Interviewer: The target is an SRPBCC family protein from Penicillium, possibly just one domain of it: MPRNESSIEIAAPPSRVREVLLNFSGLSEWHKGFIRSLAVHDDSSKAPDSLVPGDKVDANIEGQKFTAEVKENSENLFAWQGPPVFTVAGRHEFKMEPAKDGAATIFTQSEDLRGPLSFLMAPSLLGRFMKADFVKFNEDLKSRAESREASGISL

The starting minibinder is: NKAELIQQFQLFMFRVRRGLKRMLKEVEKKMEDDDDDDDEEVEEEVESFVEIAKALDKAAKEFAEKLLQ

Predicted starting complex, target first:
Amino acid sequence: MPRNESSIEIAAPPSRVREVLLNFSGLSEWHKGFIRSLAVHDDSSKAPDSLVPGDKVDANIEGQKFTAEVKENSENLFAWQGPPVFTVAGRHEFKMEPAKDGAATIFTQSEDLRGPLSFLMAPSLLGRFMKADFVKFNEDLKSRAESREASGISL
Amino acid sequence: NKAELIQQFQLFMFRVRRGLKRMLKEVEKKMEDDDDDDDEEVEEEVESFVEIAKALDKAAKEFAEKLLQ
Repeated sequence: MPRNESSIEIAAPPSRVREVLLNFSGLSEWHKGFIRSLAVHDDSSKAPDSLVPGDKVDANIEGQKFTAEVKENSENLFAWQGPPVFTVAGRHEFKMEPAKDGAATIFTQSEDLRGPLSFLMAPSLLGRFMKADFVKFNEDLKSRAESREASGISL
Repeated sequence: NKAELIQQFQLFMFRVRRGLKRMLKEVEKKMEDDDDDDDEEVEEEVESFVEIAKALDKAAKEFAEKLLQ
């Protein structure tokens, strides 16, 4: 069962990192990579922080569109289950662990793949490119979350 | 249903094609390297393409079986 992941330390509290991550409408402002867009399925006005397990998110990954099922949405974890396809089903996680007494975050993006063809996503094969995409995403998120302009929104 | 199966296989193939393009870029970079022994590194990448080709053959057979059900 292949797992691909990347971690980065972000000099911002988990609540700030989560706020940036779940601002789906602002995603394209800070990330020009493999995730082109995220949206709450069937209700673009619903706040993503109100998503609960069973709700759906529409994703556009490099022009590939799919609908994923939310599995967790807590202070430290946002997770979805991708649809069951020939890449098999992937559980995708965005984990925001507190560090430095809550002043920083260890952010981990990961995907666990299951099924008969999931070995294609092993790190030695195609999984290394998924990890590279996570590295870029994590770096972009770090830059946005640490930005003074983004952190000064709570007036 | 068969339309949903076809769409899922198209998504699978899209992701594999994207990965193969990125592997080809790695090979092109290695071939431009000044290292006199880069033929050995290219052979390792070719072996990875062969493994992916075997997996694609298996995927195509599974897809065909499901279409006939």

Where does it sit?

Designer: On a hydrophobic patch of loops and helices, including target F86, L117, L120 and F129, bordered by charged E62, R128 and D133. Every structure and effect here is computed, not measured.

Interviewer: Would the binder mutations F9Y, L20Y and E62I tighten or loosen its grip?

Designer: Loosen it greatly, by prediction. Binder F9 rests on target F86, while binder L20 and E62 graze target L126 and F86 respectively. The variant has no reliable pose, so the cause is unclear.

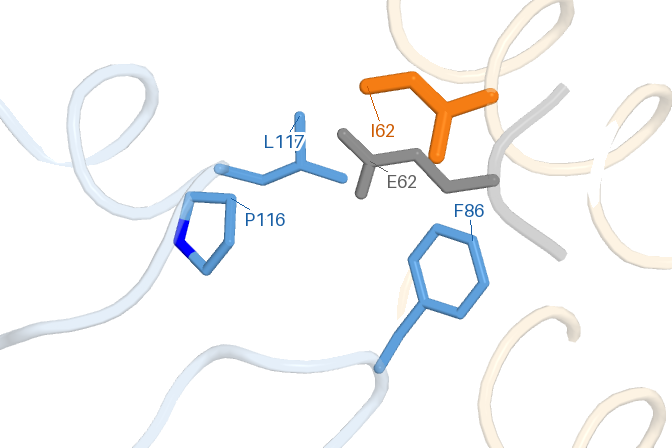
Binder E62I near target F86, P116 and L117, with the old side chain gray, the new one orange and target residues blue. These views use one predicted model apiece and draw its polar contacts as dashes; the text counts only contacts that most of the models share.

Interviewer: How do you rate L5A, F14M and A59P?

Designer: Very harmful, most likely. Binder L5 lies against target F86, and F14 against target E62 and Q64. Their replacements cannot be placed with confidence, and proline may also disrupt the second helix.

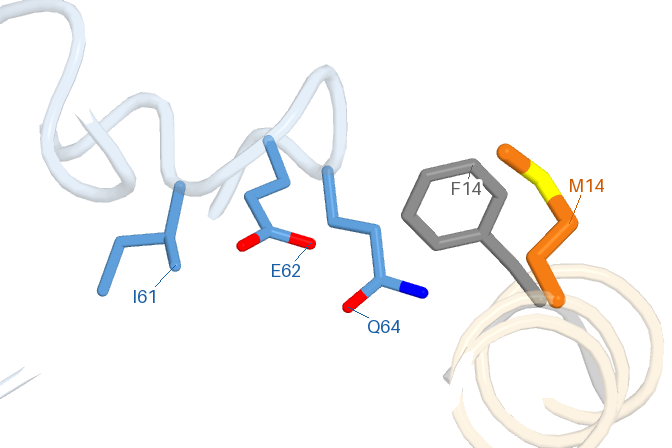
Binder F14M beside target I61, E62 and Q64.

Interviewer: Tighter or looser after F12V, K58H and F63H?

Designer: Much looser, as modelled. The original residues together cover target F86, L117 and L120. No clear pose emerges, perhaps because valine and histidine offer less nonpolar surface.

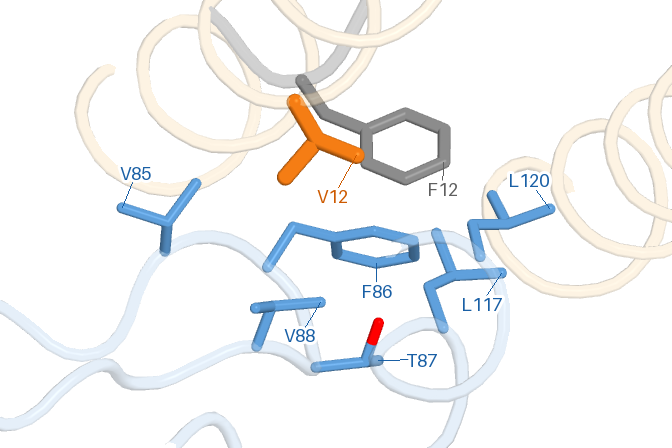
Binder F12V among target F86, L117 and L120.

Interviewer: Would I regret ordering F9R, R18F and E62L?

Designer: Probably; predicted binding gets far worse, with no dependable pose. Phenylalanine cannot replace binder R18's salt bridges to target E62 and D133, and F9R puts a charge where a ring meets target F86. Either could hurt.

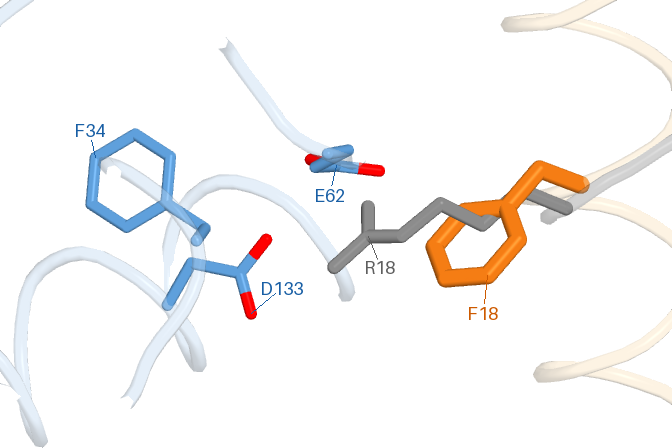
Binder R18F near target F34, E62 and D133.

Interviewer: Do Q8R and I52V strengthen or weaken the hold?

Designer: They are predicted to weaken it. Binder Q8 contacts target V85, and I52 contacts target L120 and L126. The variant's placement is uncertain, and those contacts don't explain the decline.

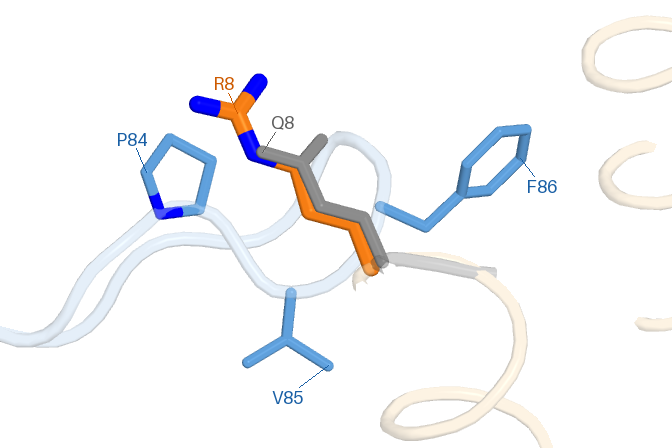
Binder Q8R beside target P84, V85 and F86.

Interviewer: Your verdict on F12R, M23F and S48L?

Designer: Strongly harmful, in the prediction. Binder F12 sits among hydrophobic residues, M23 meets target L126 and F129, and S48 brushes target L125. Burying arginine or crowding position 23 could explain why no convincing pose remains.

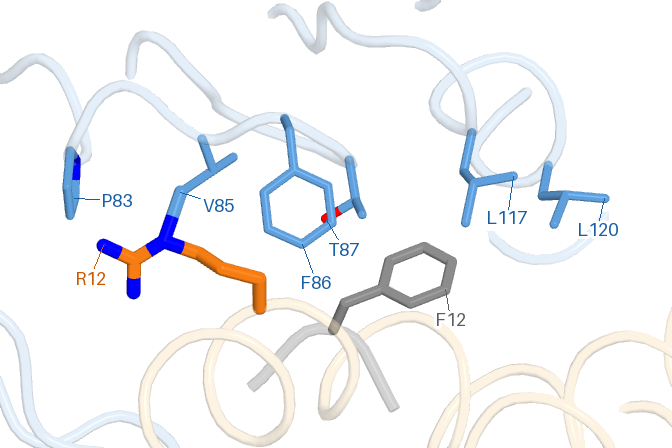
Binder F12R among target F86, L117 and L120.

Interviewer: Is binding tighter or looser with R15D, R18M and M23R?

Designer: Far looser is the expectation, and the pose is unresolved. Binder R15 has no steady partner, but R18M removes a charge paired with target acids, and M23R adds one beside target L126 and F129. Both look unfavorable.

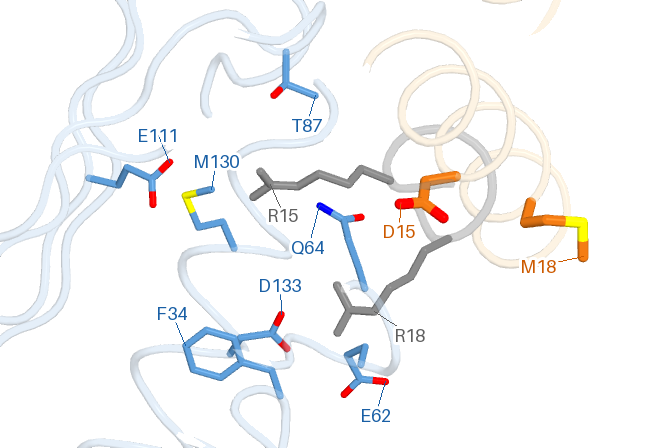
Binder R18M and R15D, laid onto the incumbent's pose, near target E62, Q64 and D133.

Interviewer: Would I be sorry to order G19A, R22I and K66Y?

Designer: Probably; computed binding falls sharply. Binder R22 lies along target F129 and pairs with D133, whereas G19 makes little contact and K66 nothing steady. Losing the salt bridge is a plausible cause, though no trustworthy pose confirms it.

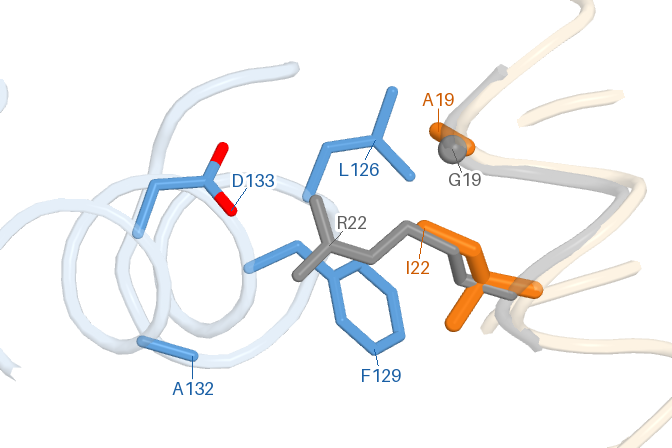
Binder R22I and G19A, overlaid on the incumbent's pose, near target L126, F129 and D133.

Interviewer: Would F9Y, F14N and E41K tighten or loosen the grip?

Designer: Tighten it, by prediction, so this variant becomes the incumbent. Binder Y9 keeps a ring on target F86, N14 only skims target Q64 where F14 covered E62 and Q64, and K41 has no steady contact. Binder R18 also loses its bridge to target D133, so the contacts don't explain the gain.

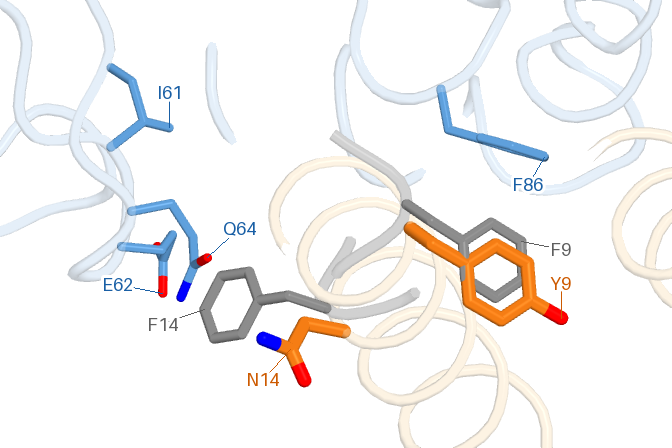
Binder F14N and F9Y with target E62, Q64 and F86.

Interviewer: Rate R18Q, L20A and R22N on that incumbent.

Designer: Very harmful, the prediction suggests, with no settled pose. Binder R18 contacts target E62, R22 engages target F129 and D133, and L20 is marginal. Shorter, neutral replacements for the arginines probably suit this acidic edge poorly.

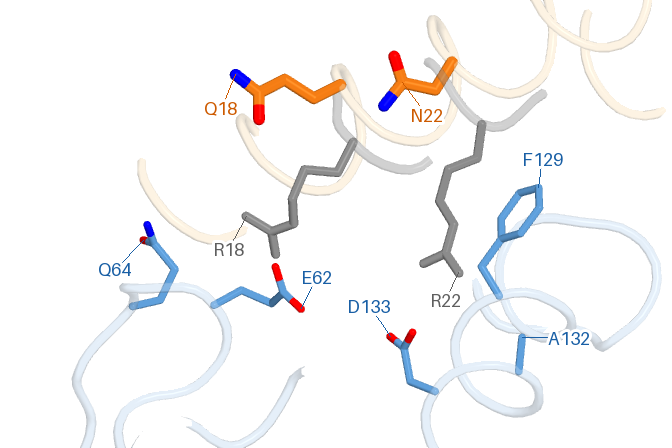
Binder R22N and R18Q, laid onto the incumbent's pose, near target E62, F129 and D133.

Interviewer: Tighter or looser after V16L and K66H?

Designer: Much looser, as computed. Binder V16 grazes target L120 and L126, and K66 grazes target F86 and T87. Such light contacts explain little, and the variant cannot be placed reliably.

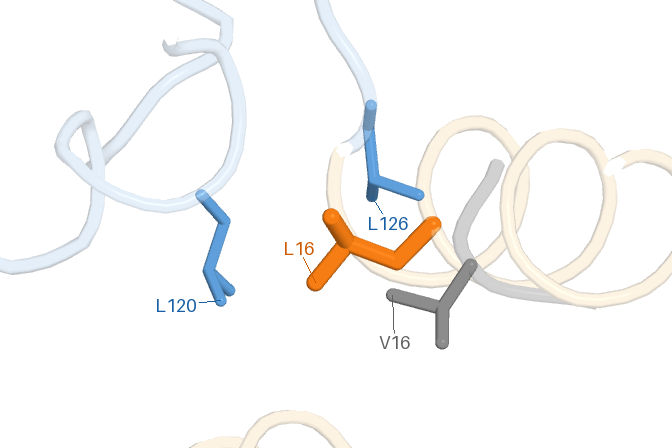
Binder V16L near target L120 and L126.

Interviewer: Would I regret ordering Q8R, S48D and E62M?

Designer: No, predicted binding improves, and all three carry forward. Binder R8 stays on target F86 and adds a hydrogen bond to P84's backbone. Binder D48 presses on target L125, which serine only brushed, and forms a salt bridge with target R128. Binder M62 extends from target F86 to T87, P116 and L117, plausibly suiting that largely nonpolar surface better than glutamate. No single mutation can take the credit.

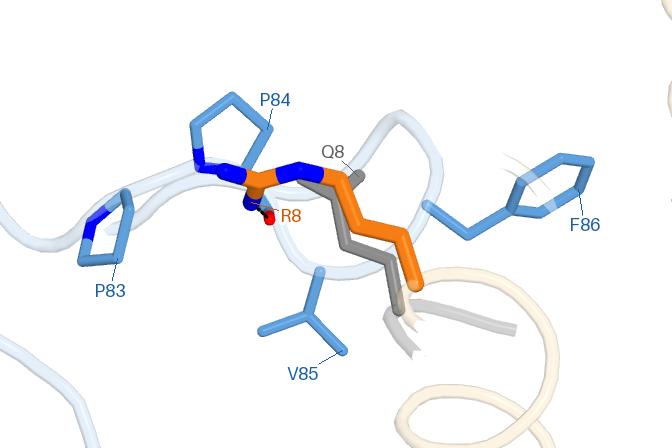
Binder Q8R beside target P83, P84, V85 and F86.

Interviewer: Do F12L and R18S firm up or relax the hold?

Designer: They are expected to relax it greatly. Binder F12 now spans target V85, F86, L117 and L120, and R18 pairs with target E62. The new pose is uncertain, but both replacements may be too small for those jobs, and serine lacks the charge.

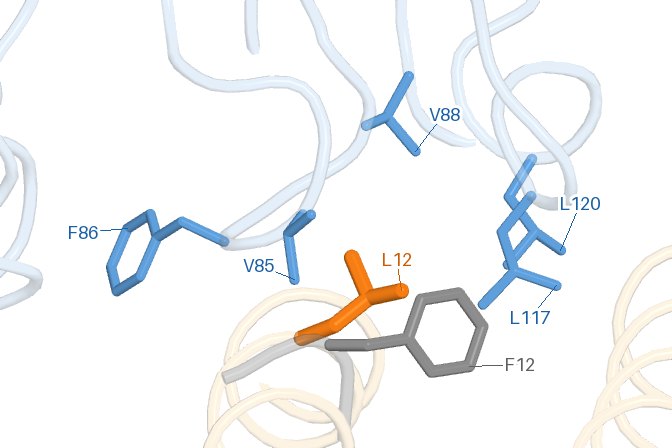
Binder F12L among target V85, F86, L117 and L120.

Interviewer: How would you rate R22K and D48E?

Designer: Very harmful to modelled binding, with no credible pose. Binder R22 pairs with target D133, and D48 with target R128. Both charges are preserved, which suggests that side-chain length or shape matters in at least one place.

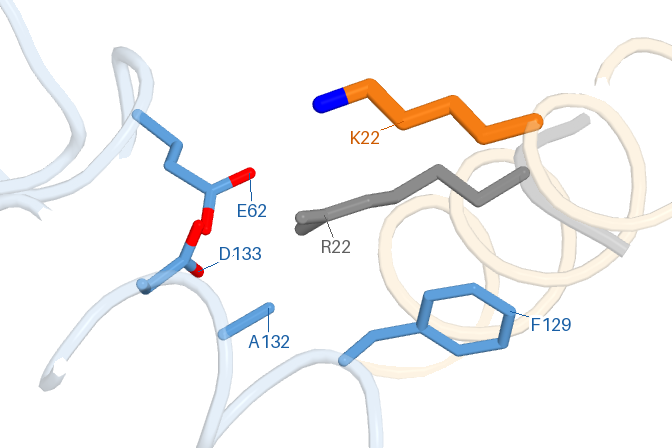
Binder R22K near target F129, A132 and D133.

Interviewer: Tighter or looser with I52V and K58L?

Designer: Tighter, by prediction, and both join the incumbent. Binder position 52 shifts from target L126 to L125, and L58 keeps lysine's contact with target L117, perhaps as a better hydrophobic match. Binder R15 gains target M121 and M23 gains target L126, while R8 trades its hydrogen bond for packing against target P84. Q8R and I52V fared worse together earlier, so their surroundings seem to matter.

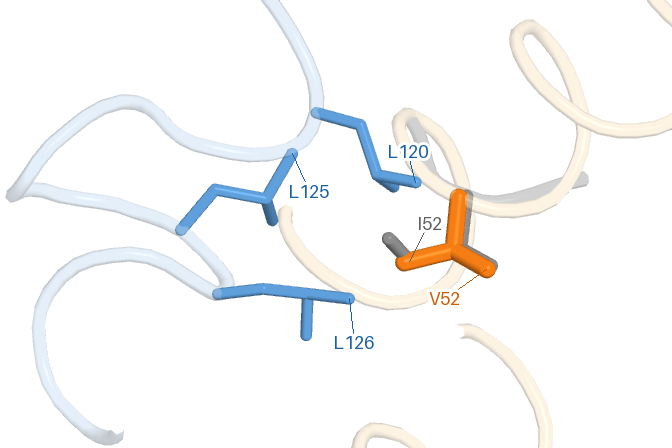
Binder I52V beside target L120, L125 and L126.

Interviewer: Is L11T with M23I and A55G an order I'd regret?

Designer: Probably; expected binding drops steeply, leaving no clear pose. Binder L11 meets target Q64, M23 meets target L126 and F129, and A55 nestles against target F119 and L120. Beta-branched residues and glycine could weaken both that fit and the helices.

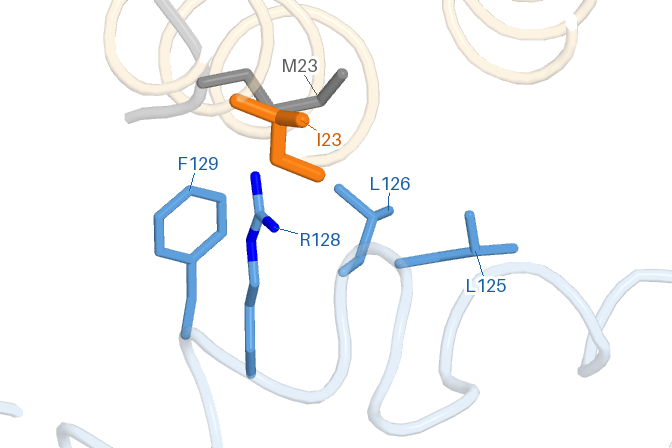
Binder M23I near target L126, R128 and F129.

Interviewer: Would L11I, E26N and L58Y tighten or loosen the grip?

Designer: Loosen it greatly, as modelled. Binder position 11 moves from target Q64 to V85, and Y58 stays on target L117. Binder N26 loses glutamate's salt bridge to target R128 and most contact with F129. That may be costly even though binder E45 picks up target R128, but other contacts shift too.

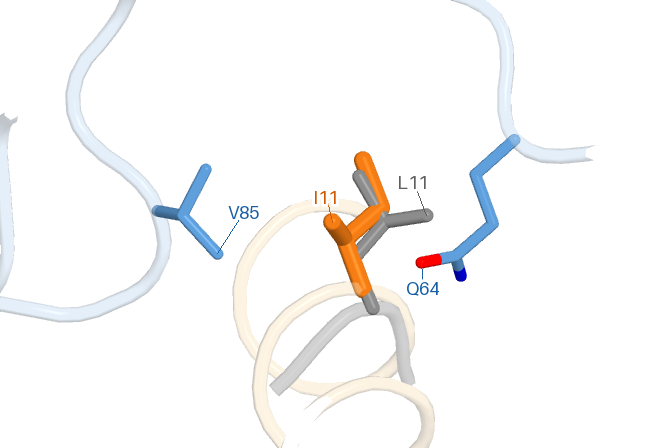
Binder L11I beside target Q64 and V85.

Interviewer: Which design is best overall?

Designer: The one carrying Q8R, F9Y, F14N, E41K, S48D, I52V, K58L and E62M. It has a confidently modelled interface and is predicted to bind far better than the start: NKAELIQRYQLFMNRVRRGLKRMLKEVEKKMEDDDDDDDEKVEEEVEDFVEVAKALDLAAKMFAEKLLQ

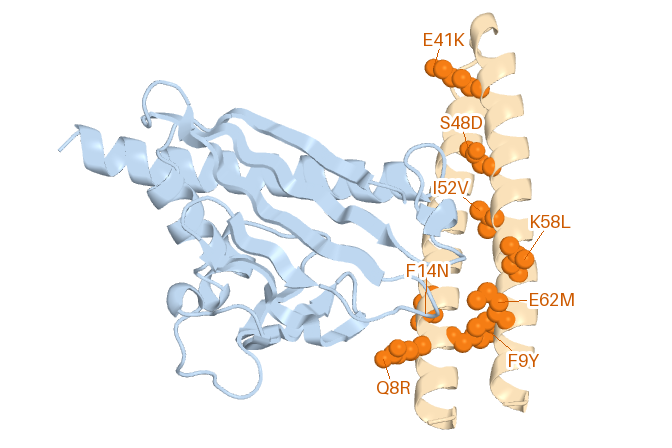
The final complex, with the target pale blue, the binder pale orange and the changed side chains as orange spheres.

Interviewer: What does this target want from a binder?

Designer: The predictions favor a hydrophobic center: aromatic rings at binder positions 9, 12 and 63 around target F86, nonpolar M62 and L58 over target L117, small A55 against target F119 and L120, and flexible M23 on target L126 and F129. At the edges, they favor binder arginines at 18 and 22, facing target E62 and D133, and binder acids E26 and D48, facing target R128.

They disfavor variants that shrink or charge binder F12, replace those edge residues, or put proline or glycine into the second helix. Because the mutations come in groups, each preference remains an inference.